Substitutions in an antibody Fv against an Aquimarina protein

The target is a 4'-phosphopantetheinyl transferase domain-containing protein from Aquimarina.

Target sequence: MIGNDIVDLELAKKQSNWQRKGWLQKIFTETEQQLILDSCKPELQVWKFWSMKEACYKAHQRCLAHSPRYNPLSFECALNGLISIQGEQYRSIVESTGQYVYSVAKKIPLPYTSKIFDTKVDLKVKLSEFVTMSSNNISSVHITKDQNNIPQLLVNAKTMKYPFSFTNHGKYAAFAITI

Starting Fv, with VH and VL each numbered sequentially: VH: QVQLVQSGAEVKKPGSSVKVSCKASGGSISDYVFGWVRQAPGQGLEWVGSVIPAYDLTNYARKFQGRVTITADKSSNIAYMELTSLRFEDTAVYYCARYEVFERGSNTGSSGLSLRVWGQGTTVTVSS VL: QSALTQPPSASGSPGQSVTISCTGTYNNVGYGYFVSWYQQHAGKVPKLMIFEDSKRASGVPDRFSGSKSGNTASLTVSGLQAEDEADYYCSSSVNSPLYQVFGGGTKLTVL

Folding the sequences together gives this model.
């Protein structure tokens, strides 16, 4: 299973005061807090760990038969991209620029494609276009959500479920899909 | 040490079917992508299709669509390729191979795939 | 049609350099999908030589190098040796990472 999260750094700066007393302790473990404060760019490290936790939560809930409550303190992030939750490990790739932070998390090292858009787009349309282009055997693509609000992809009216995830924040949108 | 061991040679009549097995060792097939490649006598390599066992997701080359079925049995750690309505030109060595997935240091774009581990090949002869 | 085009043959004398081309289209090599190169000696299974356009697989000599520009990938064998005589195949994805295609192959002869 796969999950992603993007953070528009300019918007995040306007939306959050990460230096407010108690803010870090609510979200990050003591180890993560120390890593943030030891960073040469502590604010950037905040959003790196934030996006890792959000991406991993999406990947983790897609592995479960139910949608667990999100508790960011349950996710332990390392600088090398490893994320631990309840004895399980996820691997993430974290990409940062001066403008955004983007994390993709997955448990199994399987192939995926990911695209970022720097304008408002309809991600369902963009993903459907990509999936349709990916094989000459595809005549229909539908994107729906299950009862846990997890996105599902139906190909040729069949329940062929490609694991995928959508994210948006500020002016950025992205999809990641295992194809 | 990952190894792929394929079933033995087959001689088949036109119009029949063949099912080639590929047993993986040194890891679960649910962690990998598997591909099938064939080579007719004196000819080049030809991609037949692939499977992601964890997602039961397959892709087939257009020329085999409708005649090929690639499956995986996770409990036995065996992948299969079945080719139906056999023709004389289906005479070939059929290889299974395990993909190596390599990822960029960036999320933008697609994962790369290459065939790192190859089975020994299975000769299928279609003859009257 | 997403064929990868290779010359059917190439040759060189020991110690020379030989370059084998692999020309694709906008929906494979030109789209930016990675190219891999495989070596196959007569009667043997194929062996991965180059992946990710230019990275050598483990145990492959550094006289093998790969490159890519636009729609064309290239395999260069420098310091040609007798054991380099083999068939060479390029491969790439087409339209999606899971759909693969091979070039027609190049028979490299060492003179």
């Amino acid at each position: 299973m796969i999950g992603n999260d993007i953070v528009d750094l300019e918007l995040a700066k306007k939306q959050s005061n990460w230096q407010r007393k108690g803010w870090l302790q609510k979200i990050f473990t003591e180890t993560e807090q120390q890593l943030i404060l030891d960073s040469c760019k502590p604010e950037l490290q905040v959003w790196k760990f934030w996006s890792m936790k959000e991406a991993c939560y999406k990947a983790h809930q897609r592995c479960l038969a139910h949608s667990p409550r999100y508790n960011p303190l349950s996710f332990e992030c390392a600088l090398n991209g490893l994320i631990s939750i309840q004895g399980e490990q996820y691997r993430s790739i974290v990409e940062s620029t001066g403008q955004y932070v983007y994390s993709v998390a997955k448990k199994i090292p399987l192939p995926y494609t990911s695209k970022i858009f720097d304008t408002k787009v309809d991600l369902k349309v963009k993903l459907s276009e990509f999936v349709t282009m990916s094989s000459n055997n595809i005549s229909s693509v539908h994107i729906t959500k299950d009862q846990n609000n997890i996105p599902q992809l139906l190909v040729n009216a069949k329940t062929m479920k490609y694991p995928f995830s959508f994210t948006n924040h500020g002016k950025y949108a992205a999809f990641a899909i295992t194809i | 040490q990952v190894q792929l061991v394929q079933s033995g040679a087959e001689v088949k009549k036109p119009g029949s079917s063949v099912k080639v097995s590929c047993k993986a060792s040194g890891g679960s097939i649910s962690d990998y992508v598997f591909g099938w490649v064939r080579q007719a006598p004196g000819q080049g390599l030809e991609w037949v299709g692939s499977v992601i066992p964890a997602y039961d997701l397959t892709n087939y080359a257009r020329k085999f669509q409708g005649r090929v079925t690639i499956t995986a049995d996770k409990s036995s750690n065996i992948a299969y390729m079945e080719l139906t309505s056999l023709r004389f030109e289906d005479t070939a060595v059929y290889y299974c191979a395990r993909y190596e997935v390599f990822e960029r240091g960036s999320n933008t774009g697609s994962s790369g795939l290459s065939l790192r581990v190859w089975g020994q090949g299975t000769t299928v002869t279609v003859s009257s | 049609q997403s064929a990868l085009t290779q010359p059917p043959s190439a040759s060189g004398s020991p110690g020379q350099s030989v370059t084998i081309s692999c020309t694709g289209t906008y929906n494979n090599v030109g789209y930016g999908y990675f190219v891999s190169w495989y070596q196959q000696h007569a009667g043997k299974v194929p062996k991965l030589m180059i992946f990710e356009d230019s990275k050598r697989a483990s145990g492959v000599p550094d006289r093998f190098s790969g490159s890519k520009s636009g729609n064309t990938a290239s395999l260069t064998v420098s310091g040609l040796q007798a054991e380099d005589e083999a068939d060479y195949y390029c491969s790439s994805s087409v339209n999606s990472p899971l759909y693969q295609v091979f070039g027609g192959g190049t028979k490299l002869t060492v003179l």

All structures and binding outcomes here are computed, and none has been measured.

The first mutant changes I to V at position 52 of VH, in CDR-H2, where isoleucine rests against the target's L110 and P111. Predicted affinity is about the same, so the starting Fv remains the working design. Valine, one carbon shorter, keeps L110 but loses P111, suggesting that this contact contributes little.

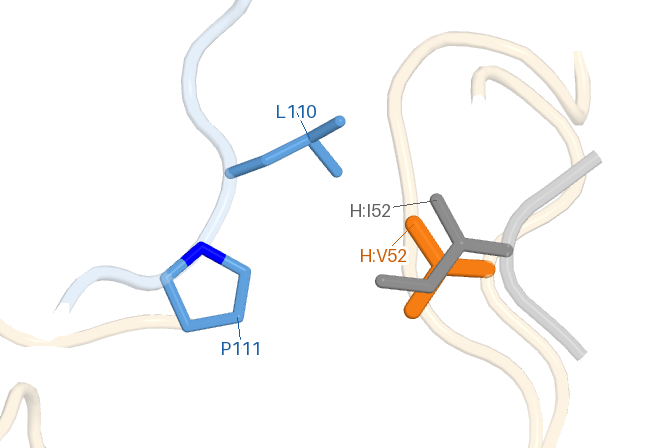
I to V at VH position 52 beside target L110 and P111, with the old side chain gray, the new one orange and target residues blue. Throughout, dashed lines are the polar contacts of just the one model drawn; the text follows the consensus of the predictions, so the two can differ.

Next comes S to G at position 30 of VH, a CDR-H1 residue that only grazes target I108. Computed binding holds steady, and the substitution is not kept. Glycine makes no lasting contact, but there was probably little to lose.

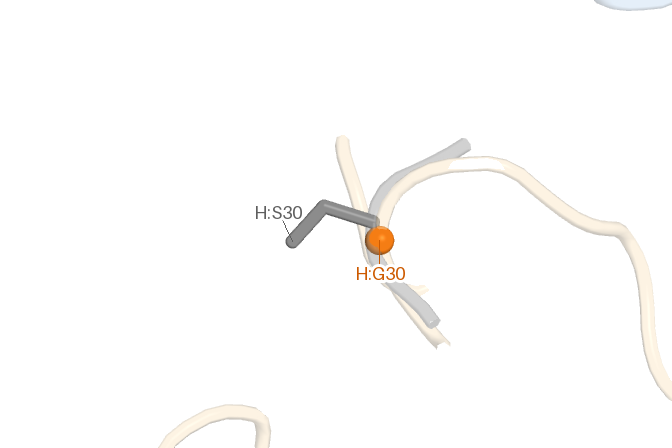
S to G at VH position 30, with no target residue near enough to draw.

One mutant pairs S to N at position 106 of VH with S to T at position 96 of VL. The CDR-H3 serine hydrogen-bonds to target E95, and the CDR-L3 serine touches target S134. The calculation has no clear preference, and neither is adopted. Asparagine lies against E95 without the hydrogen bond, while threonine adds target F130, so the changes may be minor or may cancel.

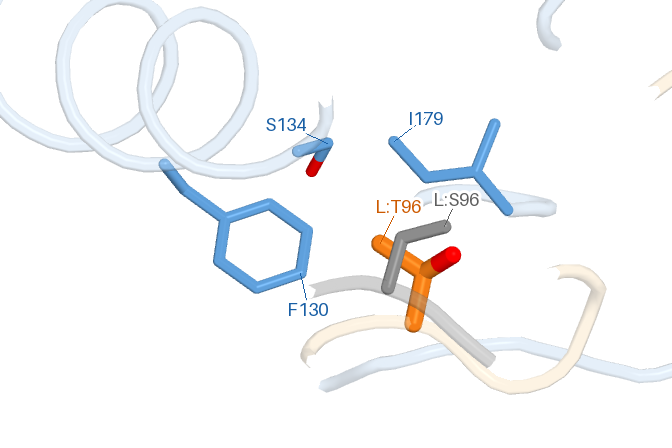
S to T at VL position 96, with target F130, S134 and I179.

Three CDR-H3 substitutions follow: S to R at position 106, N to G at position 107 and L to Y at position 113. Besides the bond from VH S106, this involves VH L113, which sits on target P111, and VH N107, which hydrogen-bonds to target I93, E95, Y102 and Y112 and touches V104. The mutant is predicted to weaken binding and is dropped. It yields no reliable bound structure, leaving the cause unclear.

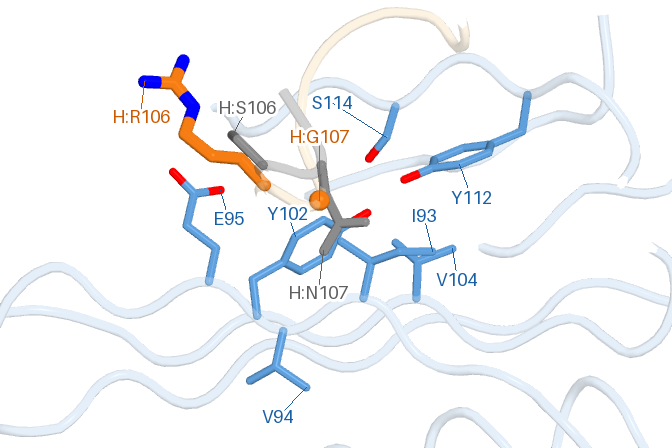
N to G at VH position 107 and S to R at 106, with target residues including I93, E95, Y102 and Y112.

Another VH mutant combines S to G at position 106, N to E at position 107 and G to Q at position 109. The first two make the contacts just described, and the glycine pairs its backbone with that of target S114. Predicted affinity is lower, so the working design stands. The model cannot place this Fv with confidence. A glutamate near target E95 might be repelled, but that is only a guess.

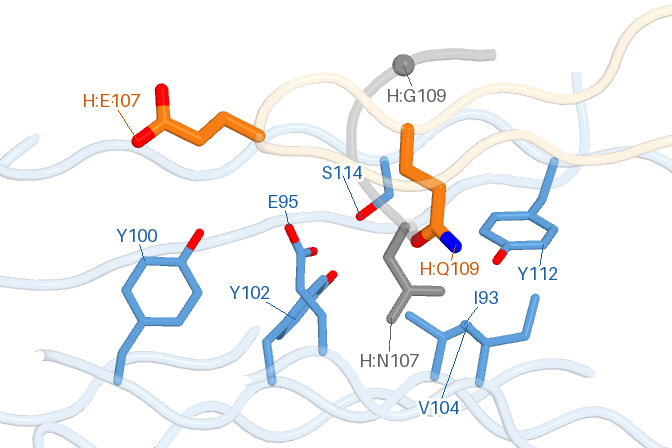
N to E at VH position 107 and G to Q at 109, overlaid on the earlier pose near target E95, Y112 and S114.

S to H at position 106 of VH alters only the serine bonded to target E95. Computed binding is essentially unchanged, and serine stays. Histidine leans on E95 without that bond, which implies the hydroxyl is dispensable.

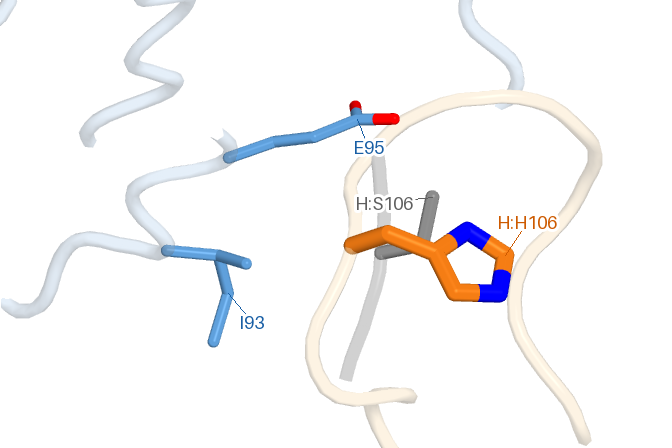
S to H at VH position 106, with target I93 and E95.

S to G at position 30 of VH returns, now with N to D at position 107. The serine brushes target I108, while the asparagine holds its hydrogen-bond network around target I93 and Y102. Predicted affinity stays level, and the pair is set aside. Glycine still skims I108, but aspartate, lacking the amide's hydrogen-bond donor, has no stable contact. The network seems to be worth less than it looks.

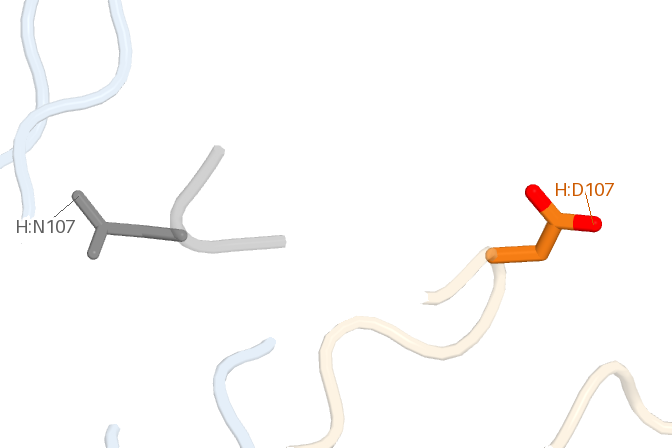
N to D at VH position 107, with the old binder overlaid on the new pose and no target residue near enough to draw.

N to R at position 107 of VH replaces the same well-connected asparagine on its own. This is predicted to strengthen binding, and the mutant becomes the working design. Arginine makes no persistent contact, so contacts do not explain the gain. Its positive charge may suit the nearby acidic target residues E95 and D118.

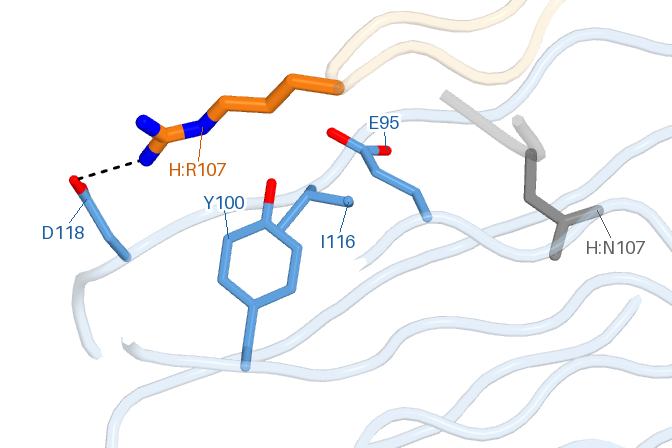
N to R at VH position 107, with the old binder overlaid on the new pose beside target E95, Y100, I116 and D118.

The next mutant carries Y to R at position 55 of VH and S to W at position 96 of VL. The CDR-H2 tyrosine lies against target L110, P163 and T178, and the serine against S134. The calculation strongly disfavors the pair, which is discarded. Arginine hydrogen-bonds to the backbone of target I179, and tryptophan spreads over F130, Y162 and I177 to I179. The Fv shifts, and VH V101 loses target L110, so the added bulk may displace a better arrangement.

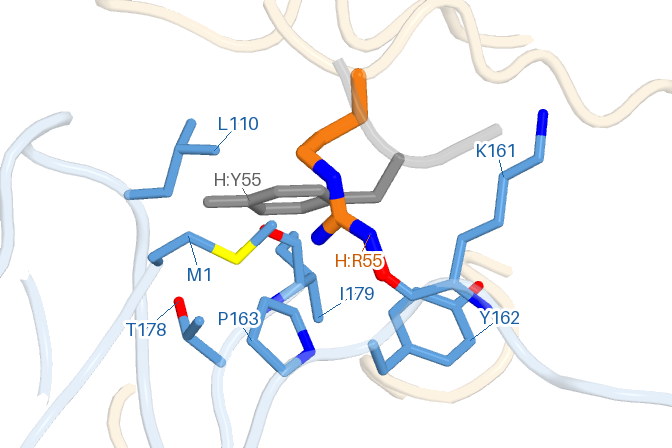
Y to R at VH position 55, with target residues including M1, L110, P163 and I179.

In VH, L to I at position 57 is combined with R to N at position 107 and L to G at position 113. The leucines touch target Y162 and P111, respectively, and the arginine has no fixed partner. Computed binding goes down sharply, and the working design is retained. Isoleucine adds target K161 and P163, and asparagine recovers its network, but glycine leaves P111. Undoing the favored arginine probably costs something, and losing the leucine on P111 may add to it.

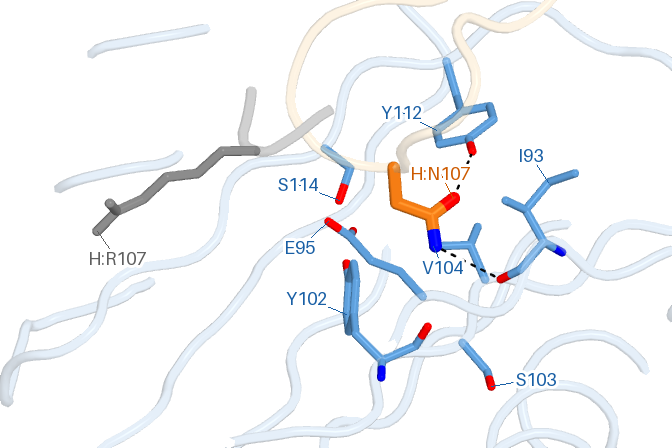
R to N at VH position 107, with the old binder overlaid on the new pose near target I93, E95, Y102 and Y112.

S to D at position 30 of VH is tried with S to R at position 111. The former serine grazes target I108. The latter, in CDR-H3, sits on target P111 and bonds to the backbone of Y112 through both its own backbone and its hydroxyl. The pair is predicted to diminish binding greatly and is not kept. No dependable complex emerges, though arginine may be too large for the serine's place.

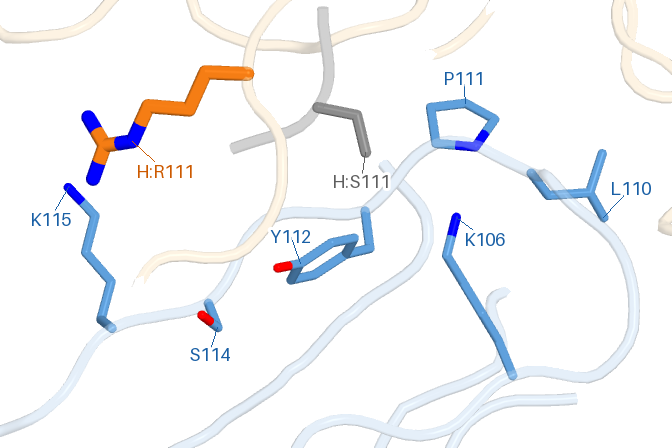
S to R at VH position 111, overlaid on the earlier pose near target K106, P111, Y112 and S114.

Another pair in VH is S to E at position 106, now only lightly touching target E95, and S to A at position 111, the serine bonded to target Y112. Predicted affinity is much lower, and both serines stay. Again the bound structure is uncertain. Alanine is small but has no hydroxyl, hinting that this hydrogen bond matters, although glutamate beside E95 could also contribute.

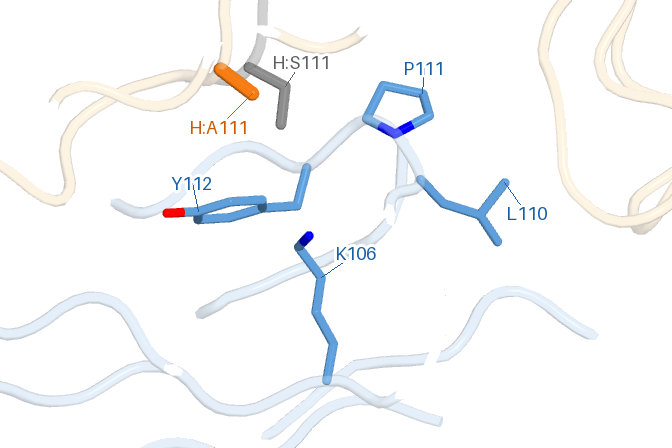
S to A at VH position 111, with target K106, L110, P111 and Y112.

V to M at position 33 of VH comes with G to P at position 105. The CDR-H1 valine contacts target P111, and the CDR-H3 glycine skims target I93. Together they are predicted to boost binding, and both enter the working design. Each keeps its predecessor's contact, while VH Y32 gains target P109 and VL P97 gains F130. Proline may stiffen the loop and methionine may adjust the packing, but their effects cannot be separated.

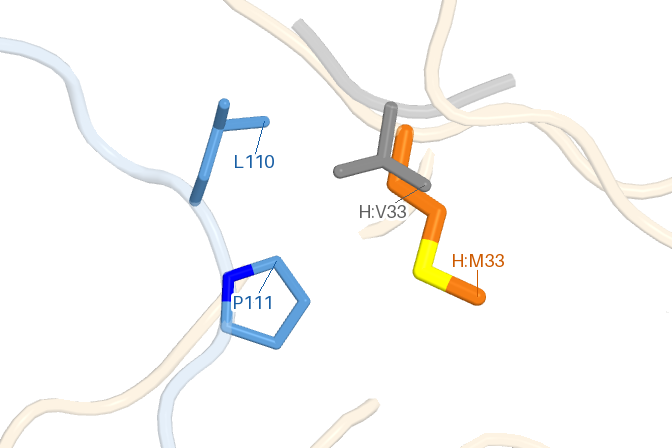
V to M at VH position 33, with target L110 and P111.

The following VH mutant has G to R at position 109, whose backbone pairs with target S114, and R to D at position 116, which has no regular contact. Computed binding barely moves, and neither is carried forward. The new arginine keeps the backbone pairing and hydrogen-bonds to target Y112, while aspartate stays free. As the Fv shifts, VH Y55 trades target P163 and T178 for M1 and I108, and VH Y32 loses P109, so gains and losses may balance.

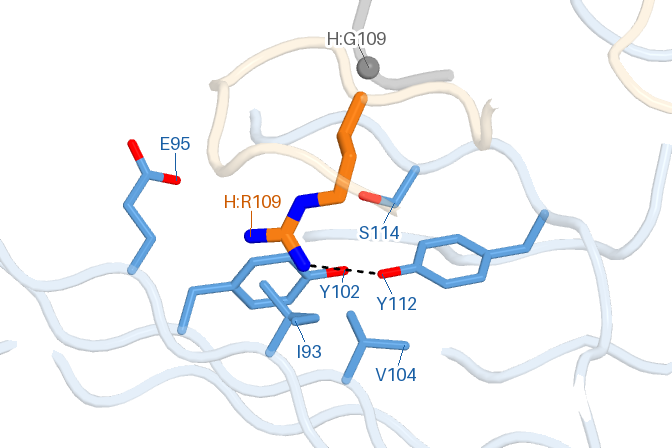
G to R at VH position 109, with target residues including I93, Y102, Y112 and S114.

T to S at position 108 of VH is paired with L to Y at position 98 of VL. The threonine's backbone hydrogen-bonds to target K115, and the CDR-L3 leucine contacts target P111 and I179. Predicted affinity falls steeply, so the mutant is dropped. Serine only brushes S114 and K115, and tyrosine exchanges P111 for S134. The recently gained P109 and F130 contacts also vanish. These losses apparently outweigh a new salt bridge from VH R107 to target D118.

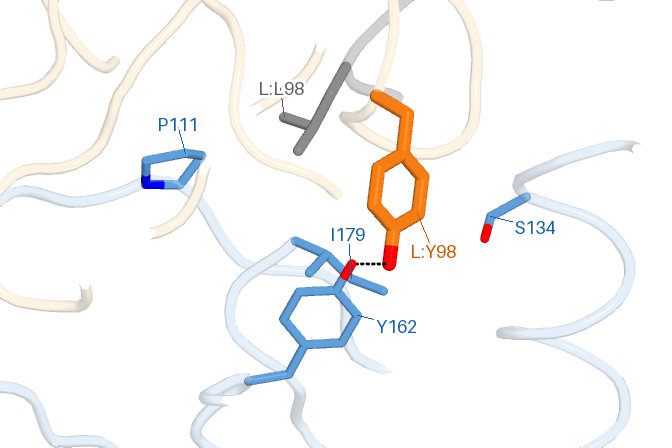
L to Y at VL position 98, with target P111, S134, Y162 and I179.

Three hydrophobic VH residues change together: I to F at position 52, L to V at position 57 and V to P at position 101. The isoleucine touches target L110 and P111, the leucine Y162, and the valine P109 to P111. This combination is heavily disfavored by the calculation and left behind. With no trustworthy pose, crowding by phenylalanine or loop distortion by proline remains conjecture.

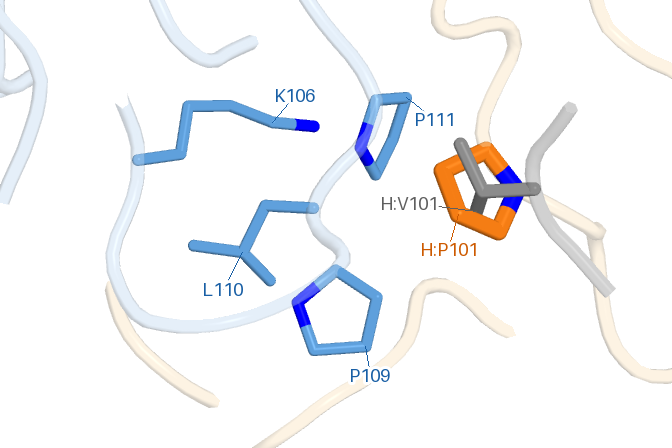
V to P at VH position 101, with target K106, P109, L110 and P111.

A further mutant joins E to D at position 103 and S to G at position 106 of VH with P to L at position 97 of VL. The glutamate forms a salt bridge with target R91 and touches I93, the serine has no lasting partner, and the proline rests on target F130. Computed binding goes up, and all three join the working design. The Fv shifts, and VH M33 leaves target P111. Aspartate bridges to target K106 and touches I93 and Y112, while glycine's backbone bonds to E95. Leucine contacts P111, Y112 and I179 and pairs with the I179 backbone. This mix of polar and hydrophobic fit plausibly explains the gain, though no one substitution can be credited.

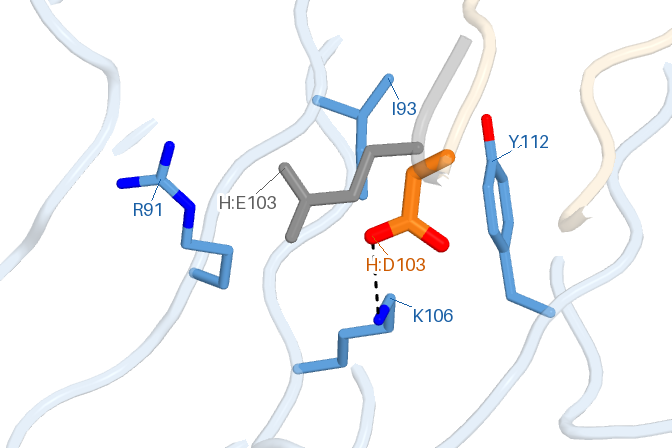
E to D at VH position 103, with target R91, I93, K106 and Y112.

This is the best design overall, with a confidently modelled interface and much higher predicted affinity than the start. It carries VH M33, D103, P105, G106 and R107, and VL L97.

Final Fv: VH: QVQLVQSGAEVKKPGSSVKVSCKASGGSISDYMFGWVRQAPGQGLEWVGSVIPAYDLTNYARKFQGRVTITADKSSNIAYMELTSLRFEDTAVYYCARYEVFDRPGRTGSSGLSLRVWGQGTTVTVSS VL: QSALTQPPSASGSPGQSVTISCTGTYNNVGYGYFVSWYQQHAGKVPKLMIFEDSKRASGVPDRFSGSKSGNTASLTVSGLQAEDEADYYCSSSVNSLLYQVFGGGTKLTVL

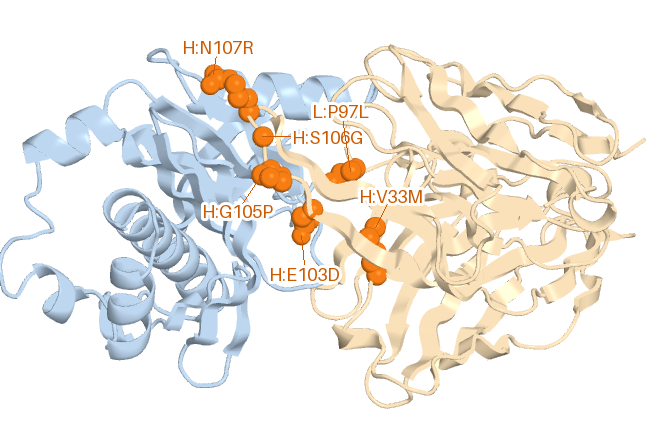
The final complex, with the target pale blue, the binder pale orange and side chains that differ from the start as orange spheres.

The predictions favor a CDR-H3 that runs along the target's strand from Y112 to I116, pairing backbones through VH R107, G109 and S111. They favor serine at VH 111, a short acid at VH 103 facing target K106, and arginine at VH 107, which finally forms a salt bridge with target D118 and is the only gain isolated by a single substitution. Proline and glycine at VH 105 and 106 fit beside target I93 and E95. Medium-sized hydrophobic side chains, notably VH V101 and VL L97 and L98, suit the surface formed by target P111, Y162 and I179, with VH Y55 covering L110.

The calculation tolerates glycine at VH 30, valine at VH 52 and histidine at VH 106. It disfavors the mutants that replace VH S111 or L113 or put large aromatics at VH 52, VL 96 or VL 98, although each of these carries other substitutions too. Extra contacts alone do not reliably raise predicted affinity.